# Minibinder replacements against a SigE family sigma factor

The target is a SigE family RNA polymerase sigma factor from Nakamurella.

Target sequence: MVVIEAGTDLEQLYQDSFHTLLRLAVLLTGDRGAAEDAVQDAFVGFWRRVEALDNPQAAKGYLRTAVVNNSRSVLRRRRTATQHLRELRQPDPPGADSALLADAHDEELRLAVGRLPRRQREVVVLRYWSELSLAEVAETLGVSVGTVKSSASRALDTLEQSLGGTR

Starting binder: DLEQKAFDLLKAAFSNKDDEAYDAFFDVLDEMDDSDDPDVRRAGRILDEIQFDMIFDSANGSMDPDELFDRYFR

The predicted pose of the binder on its target:
């Protein structure tokens, strides 16, 4: 397991994966600080399991599932402990999130995705942003392909309603 | 009680392949995290960790979900 047994290989995995995982976490949490926490926790958890993960695909799969799971946990803790008015949450300064999402319309899409119900948000981000197959999304979330398909359909309908008036 | 409700939903999700129970499980975890009782909040975080282990282990190996539940909730 080359990635795991050398410190350089772990650092290379981090460098290769960090921005992709952070982008996933920003889309799921809507907040740079929460996203950084989710990604940090994923790598900590990966390090604890490094000897059991004996190929690069298992490492990527673990980190992706861990980021999704940690994003749920960080949002729960931050919603309970730190948000003073959850419906009035302030967006991050434009520079930080805009650099991570270097698409001209990403900010509006990011905000609309952030308002989706949890399952729909996770499905659409993994499908659209991480470009996973339906089967890969199902495996990441631990649900059936049928659930992924139905959640994706509902998410796209909601996003179309949210963005249709401006597009 | 929220802890028992979350446990039952998680067990149904993995034992019966019940994706609706799995969604409901996360809603109960949200309620547990909103609880004023720190023991309830801690129980929710433990159940969250268990469900993550179950996803990972079922995708990359075999682990008996009932055995994990028995160890945590004797």
């Amino acid at each position: 397991m080359v990635v795991i047994e050398a410190g350089t290989d772990l650092e290379q995995l981090y460098q290769d994966s960090f921005h992709t995982l952070l982008r996933l976490a920003v889309l799921l949490t809507g907040d740079r600080g929460a996203a950084e926490d989710a990604v940090q926790d994923a790598f900590v958890g990966f390090w604890r399991r490094v000897e059991a993960l004996d190929n690069p695909q298992a490492a990527k799969g673990y980190l992706r599932t861990a980021v999704v799971n940690n994003s749920r946990s960080v949002l729960r803790r931050r919603r309970t402990a730190t948000q003073h008015l959850r419906e009035l949450r302030q967006p991050d300064p434009p520079g930080a999130d805009s650099a991570l999402l270097a698409d001209a319309h990403d900010e509006e899409l990011r905000l609309a995705v952030g308002r989706l119900p949890r399952r729909q948000r996770e499905v659409v981000v993994l499908r659209y942003w991480s470009e996973l197959s339906l089967a890969e999304v199902a495996e990441t979330l631990g649900v059936s392909v049928g659930t992924v398909k139905s959640s994706a359909s509902r998410a796209l309908d909601t996003l179309e309603q949210s963005l249709g008036g401006t597009r | 009680d929220l802890e028992q409700k979350a446990f039952d939903l998680l067990k149904a999700a993995f034992s019966n392949k019940d994706d609706e129970a799995y969604d409901a499980f996360f809603d109960v975890l949200d309620e547990m995290d909103d609880s004023d009782d720190p023991d309830v909040r801690r129980a929710g975080r433990i159940l969250d960790e268990i469900q993550f282990d179950m996803i990972f282990d079922s995708a990359n190996g075999s682990m008996d979900p009932d055995e994990l539940f028995d160890r945590y909730f004797r």

All structures and binding outcomes here are computed predictions, not measurements.

## Trial 1: serine in place of Tyr22, methionine in place of Phe26, leucine in place of Ile55

How does the starting binder, our first reference, respond to these replacements in helices 2 and 3?

Result: Predicted affinity decreases sharply, and no reliable pose emerges. In the reference, Tyr22 rests on the target's Gly142 and Val143, Phe26 lies against its Arg72 and Arg118, and Ile55 only grazes it. Losing two aromatic rings plausibly costs packing, but their effects are not separated.

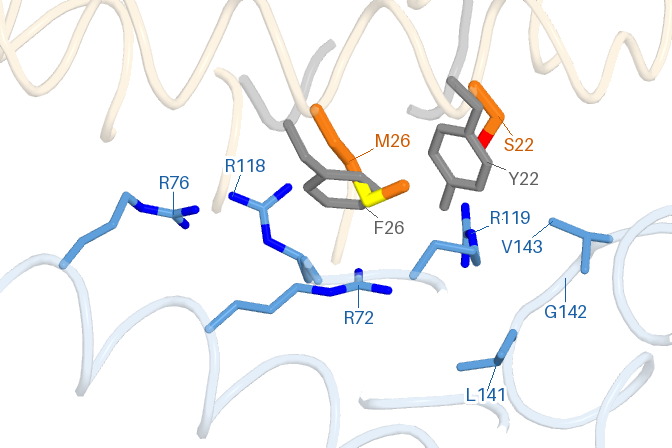
Met26 and Ser22 near target Arg72, Arg118 and Val143, with old side chains gray, new ones orange and target residues blue. Only one of the repeated predictions is pictured each time, with dashes for its possible hydrogen bonds; the text goes by what most predictions agree on, which may be fewer bonds.

## Trial 2: asparagine in place of Asp19, tryptophan in place of Asp34

What follows when helix 2 gives up two negative charges?

Result: The variant is far inferior by the score and lacks a dependable pose. Asp19 normally hydrogen-bonds to the target's Ser144 and Thr147, while Asp34 forms a salt bridge with its Arg79. Either loss could be responsible.

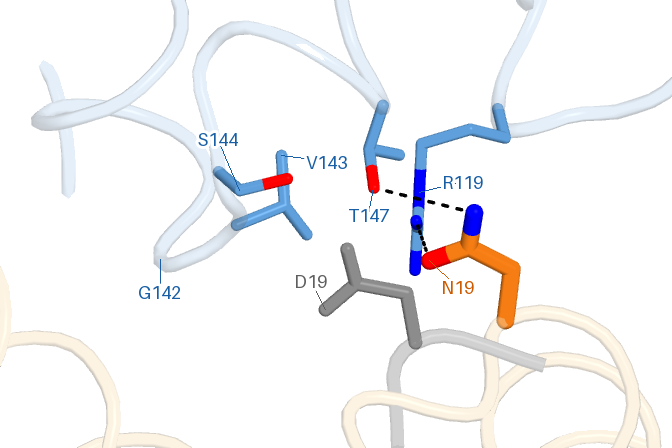
Asn19 with target Ser144 and Thr147.

## Trial 3: glutamate in place of Asp33

Does one extra methylene in helix 2 matter?

Result: Predicted affinity increases, making this the new reference. Glu33 keeps aspartate's packing against the target's Arg76 and adds a salt bridge to its Arg77, probably through longer reach. Binder Asp23 and Asp30 also gain salt bridges.

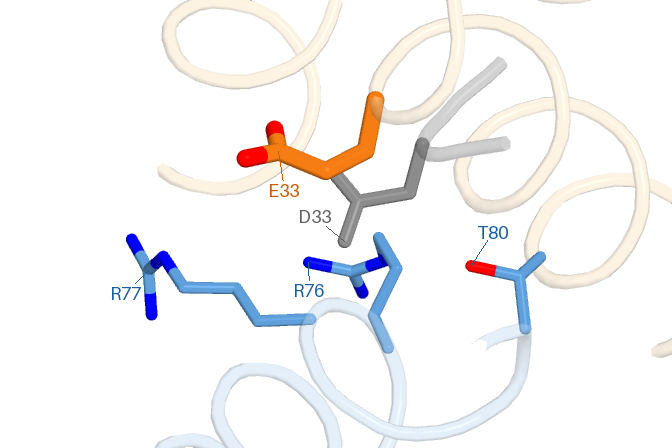
Glu33 with target Arg76 and Arg77.

## Trial 4: glutamate in place of Asp30, asparagine in place of Asp48, valine in place of Phe56

How do these replacements across helices 2 and 3 fare?

Result: The design is inferior by the score. Glu30 loses aspartate's salt bridges to target Arg76 and Arg79, and Asn48 loses the links to target Ser73 and Arg76. Val56 still meets the target's Tyr62 but misses its Leu53. Weaker charge pairing may contribute.

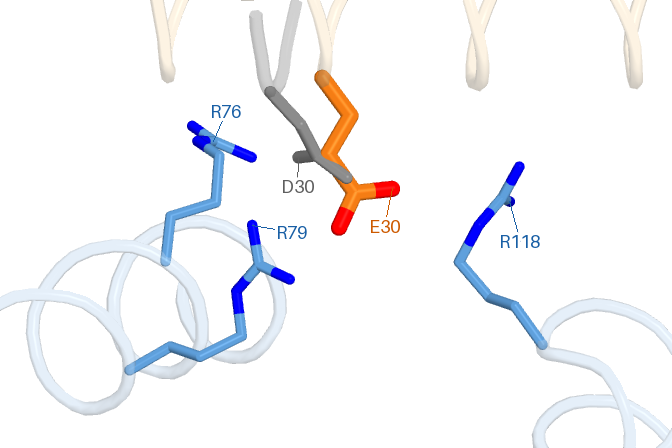
Glu30 with target Arg76 and Arg79.

## Trial 5: glutamate in place of Asp23

What does a longer acid do at this helix 2 position?

Result: Predicted affinity is essentially unchanged, so the reference stands. Glu23 forms salt bridges with target Arg118 and Arg119, whereas aspartate bridges only Arg118, but a backbone hydrogen bond disappears. Either acid seems to suit these arginines.

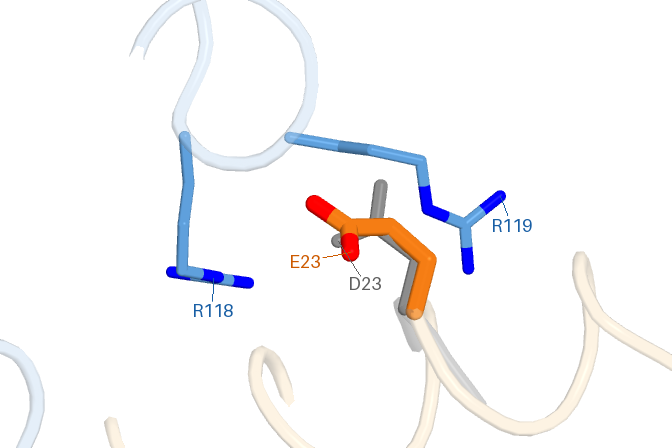
Glu23 with target Arg118 and Arg119.

## Trial 6: glutamate in place of both Asp23 and Asp30, asparagine in place of Asp48

What happens when these three act together?

Result: Predicted affinity decreases. Glu23 again pairs with target Arg118 and Arg119, but Glu30 and Asn48 both lose their salt bridges to target Arg76, and Asn48 merely brushes its Ser73. Since Glu23 alone is neutral, suspicion falls on the other two.

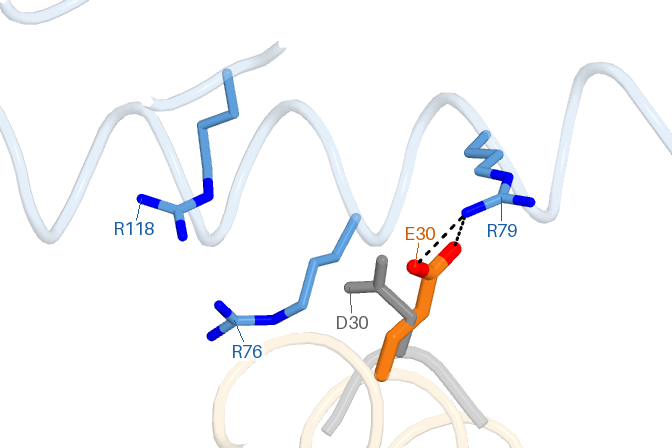
Glu30 with target Arg76, Arg79 and Arg118.

## Trial 7: proline in place of Asp23

How does helix 2 respond to proline?

Result: A large decrease in predicted affinity follows, with no trustworthy pose. Proline cannot keep aspartate's salt bridge to target Arg118. It also lacks the backbone NH used in helical hydrogen bonding, so it may distort the helix.

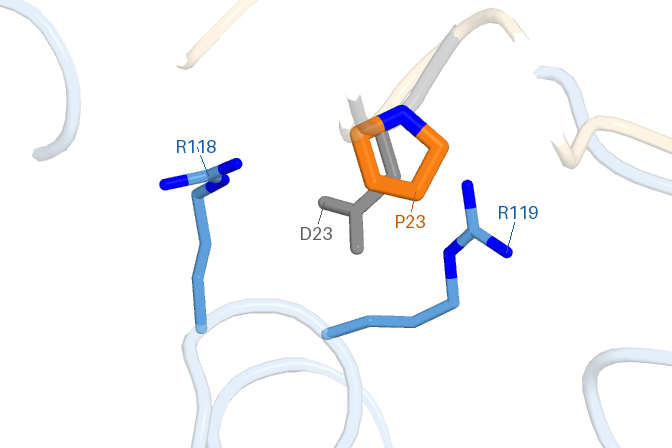
Pro23, laid onto the reference's pose, with target Arg118 and Arg119.

## Trial 8: leucine in place of Phe52

Can an aliphatic side chain substitute for this helix 3 ring?

Result: By the score, leucine is inferior. Phenylalanine spans the target's Tyr62, Thr65, Ala66 and Asn69, while leucine reaches only Asn69. The patch appears to need a broad ring as well as hydrophobicity.

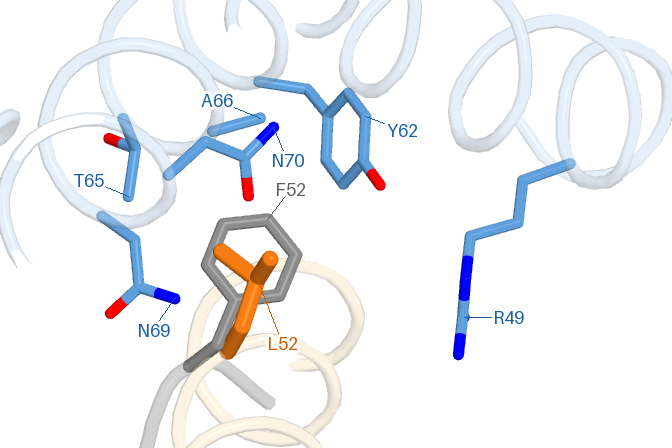
Leu52 with target Tyr62, Thr65, Ala66 and Asn69.

## Trial 9: glutamate in place of Asp23, valine in place of Phe56, tyrosine in place of Asn60

What comes of moving an aromatic ring along helix 3 while lengthening acid 23?

Result: This design is superior by the score and becomes the reference. Asn60 has no lasting contact, whereas Tyr60 lies against target Ala58, Gly61, Tyr62 and Glu139, hydrogen-bonding to Thr65 and the Gly61 backbone. Val56 retains target Tyr62, and Glu23 bridges to target Arg119. Tyrosine's added contacts are a plausible cause, though it is not tested alone.

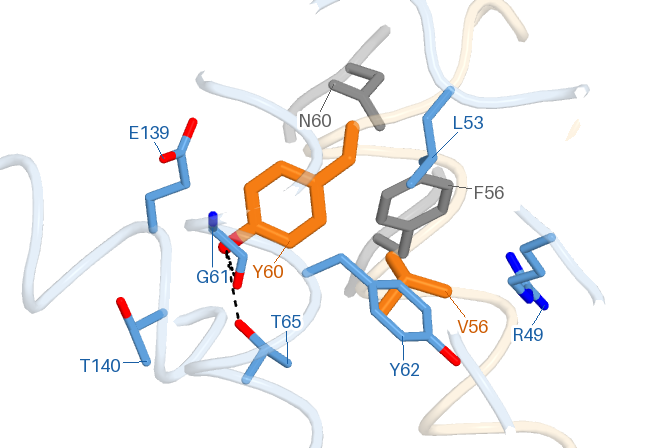
Tyr60 and Val56 with target Gly61, Tyr62, Thr65 and Glu139.

## Trial 10: phenylalanine in place of Asp19

How does a nonpolar ring fare here in helix 2?

Result: Predicted affinity decreases steeply. Phe19 still packs against target Val143 and Thr147 but loses all of aspartate's hydrogen bonds, including those to Thr147 and to the side chain and backbone of Ser144. Packing apparently cannot compensate for them.

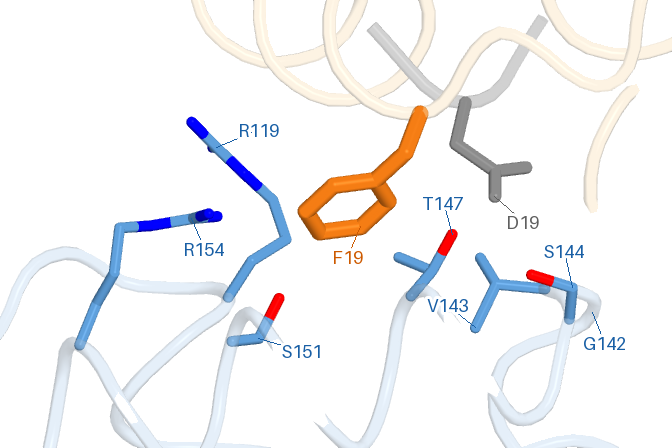
Phe19 with target Val143, Ser144 and Thr147.

## Trial 11: aspartate in place of Glu33, asparagine in place of Tyr60

What if two starting residues return?

Result: The variant is inferior to the reference by the score. Asp33 no longer touches target Arg77, and Asn60 trades tyrosine's packing and hydrogen bonds for a glancing contact with target Leu53. This fits the earlier gains without apportioning the loss.

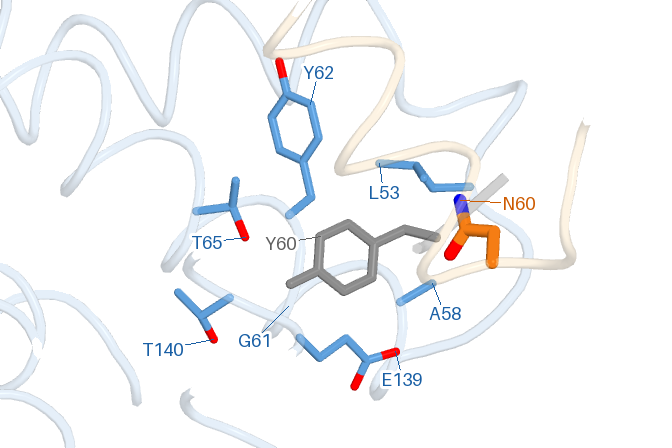
Asn60 with target Leu53, Gly61, Tyr62 and Thr65.

## Trial 12: glutamate in place of Asp19, glutamine in place of Asp57

What is the effect of lengthening one acid and neutralizing another?

Result: Predicted affinity holds about level, and neither replacement is kept. Glu19 preserves the hydrogen bonds to target Ser144 and Thr147, suggesting that the carboxylate matters more than length. Gln57, in helix 3, gives up a seemingly dispensable salt bridge to target Arg49.

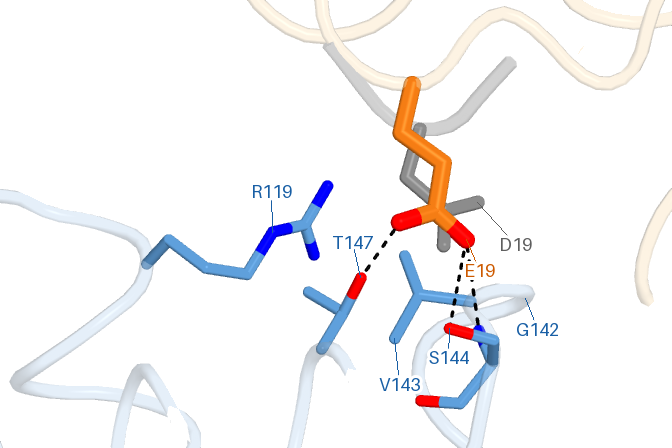
Glu19 with target Ser144 and Thr147.

## Trial 13: tyrosine in place of Glu33, aspartate in place of Phe52

What if helix 2 gains a ring and helix 3 an acid?

Result: The score marks this design as far inferior. Tyr33 gains a backbone hydrogen bond with target Thr80 but loses contact with its Arg77. Asp52, like leucine earlier, touches only target Asn69, and a small charged group probably covers that patch poorly.

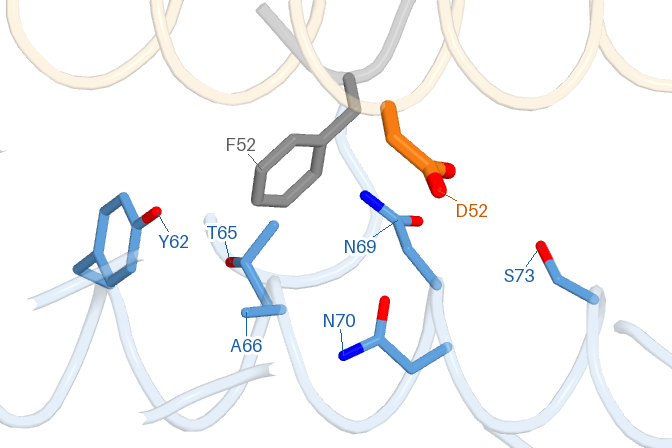
Asp52 with target Tyr62, Thr65, Ala66 and Asn69.

## Trial 14: glutamate in place of Arg45, threonine in place of Ser58

How does a charge reversal in helix 3, paired with an added methyl group, perform?

Result: Predicted affinity hardly moves, and the reference stays. Glu45 turns a like-charge encounter with target Arg77 into a salt bridge, while position 58 has no steady contact either way. Binder Asp27 gains a salt bridge and Asp30 loses one. The contacts do not clearly explain the flat outcome.

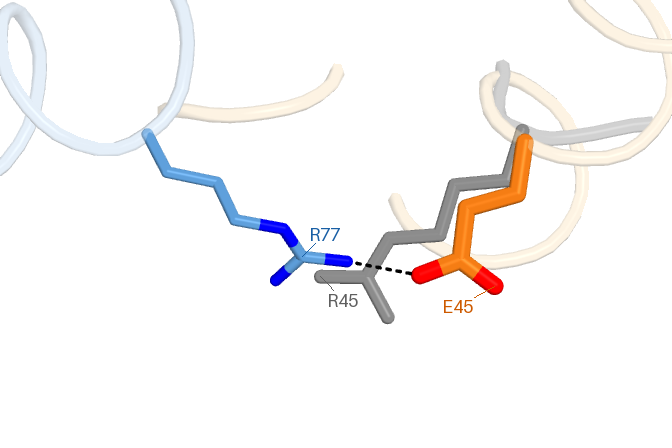
Glu45 with target Arg77.

## Trial 15: leucine in place of Phe26, glutamate in place of Asp30, glycine in place of Asp48

How do these replacements opposite the target's arginines fare?

Result: The decrease in predicted affinity is large. Leu26 keeps target Arg118 but loses Arg72, and Glu30 shifts a salt bridge from target Arg76 to Arg118. Gly48 loses the bonds to target Ser73 and Arg76 and may loosen helix 3. Each could contribute.

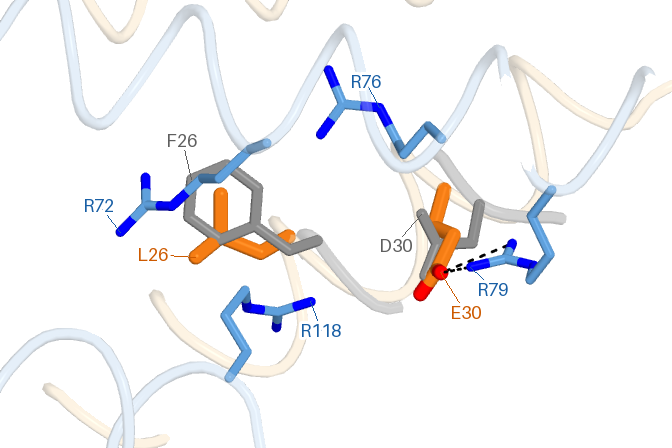
Glu30 and Leu26 with target Arg72, Arg76, Arg79 and Arg118.

## Trial 16: asparagine in place of Asp48, methionine in place of Ile50

What do these two helix 3 replacements do together?

Result: Predicted affinity increases, and both enter the reference. Asn48 gives up the salt bridge to target Arg76 but keeps the hydrogen bond to its Ser73, unlike in trials 4 and 6, where Glu30 accompanies it. Neither residue at position 50 contacts the target steadily. Binder Glu23 gains a bridge to target Arg118 and Tyr60 packs against target Thr65, but other contacts vanish, leaving the cause uncertain.

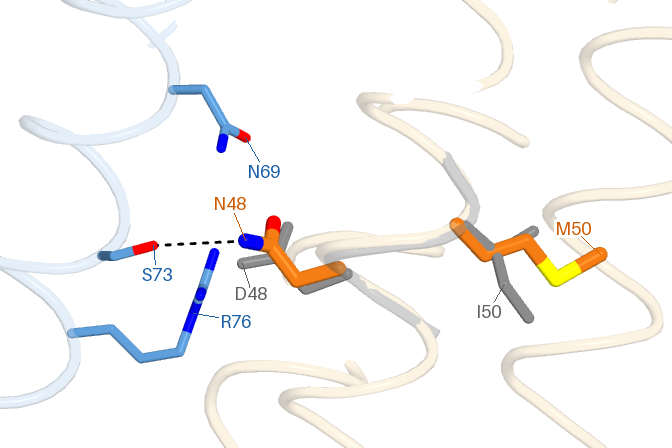
Asn48 and Met50 with target Asn69, Ser73 and Arg76.

## Trial 17: leucine in place of Glu23, tyrosine in place of Phe52

What follows from removing a charge and adding a hydroxyl?

Result: This variant is far inferior by the score. Leu23 loses the salt bridges to target Arg118 and Arg119. Tyr52 exchanges packing on target Tyr62 for a hydrogen bond, retaining its other contacts. Either replacement may be costly.

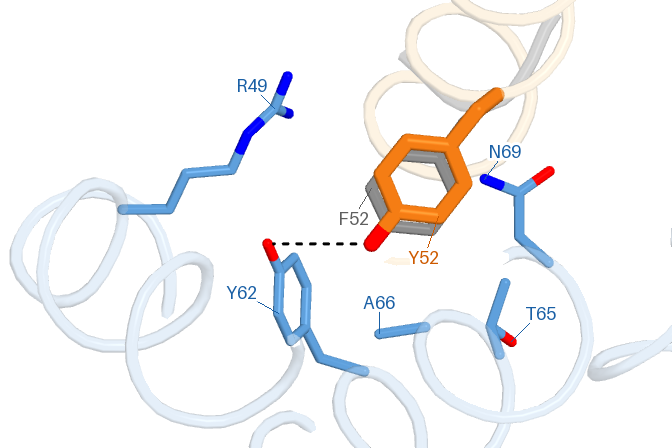
Tyr52 with target Tyr62, Thr65, Ala66 and Asn69.

## The resulting design and what the target wants

The best design comes from trial 16 and carries Glu23, Glu33, Asn48, Met50, Val56 and Tyr60. It is far superior to the start by the score, with a confidently predicted interface.

Final binder: DLEQKAFDLLKAAFSNKDDEAYEAFFDVLDEMEDSDDPDVRRAGRILNEMQFDMIVDSAYGSMDPDELFDRYFR

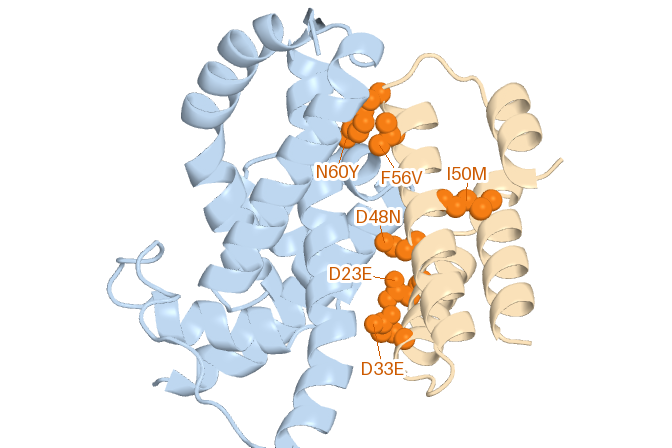
The whole final complex, target pale blue and binder pale orange, with side chains that differ from the start as orange spheres.

Along binder helix 2, the predictions favor acids. Aspartate or glutamate suits position 19, which hydrogen-bonds to target Ser144 and Thr147, and position 23, which faces target Arg118 and Arg119. Glutamate at 33 reaches target Arg77. Binder Tyr22, Phe26, Asp30 and Asp34 seem worth keeping, although they are only ever replaced in combinations.

Along helix 3, the predictions favor phenylalanine at 52 and, less certainly, tyrosine at 60, both packing around target Tyr62 and Thr65. Position 48 appears to want a polar side chain that bonds to target Ser73, and valine suffices at 56 alongside Tyr60.

The predictions argue against a nonpolar ring at 19, proline at 23 and smaller side chains at 52. They also caution against counting on every new salt bridge, since several leave predicted affinity unchanged.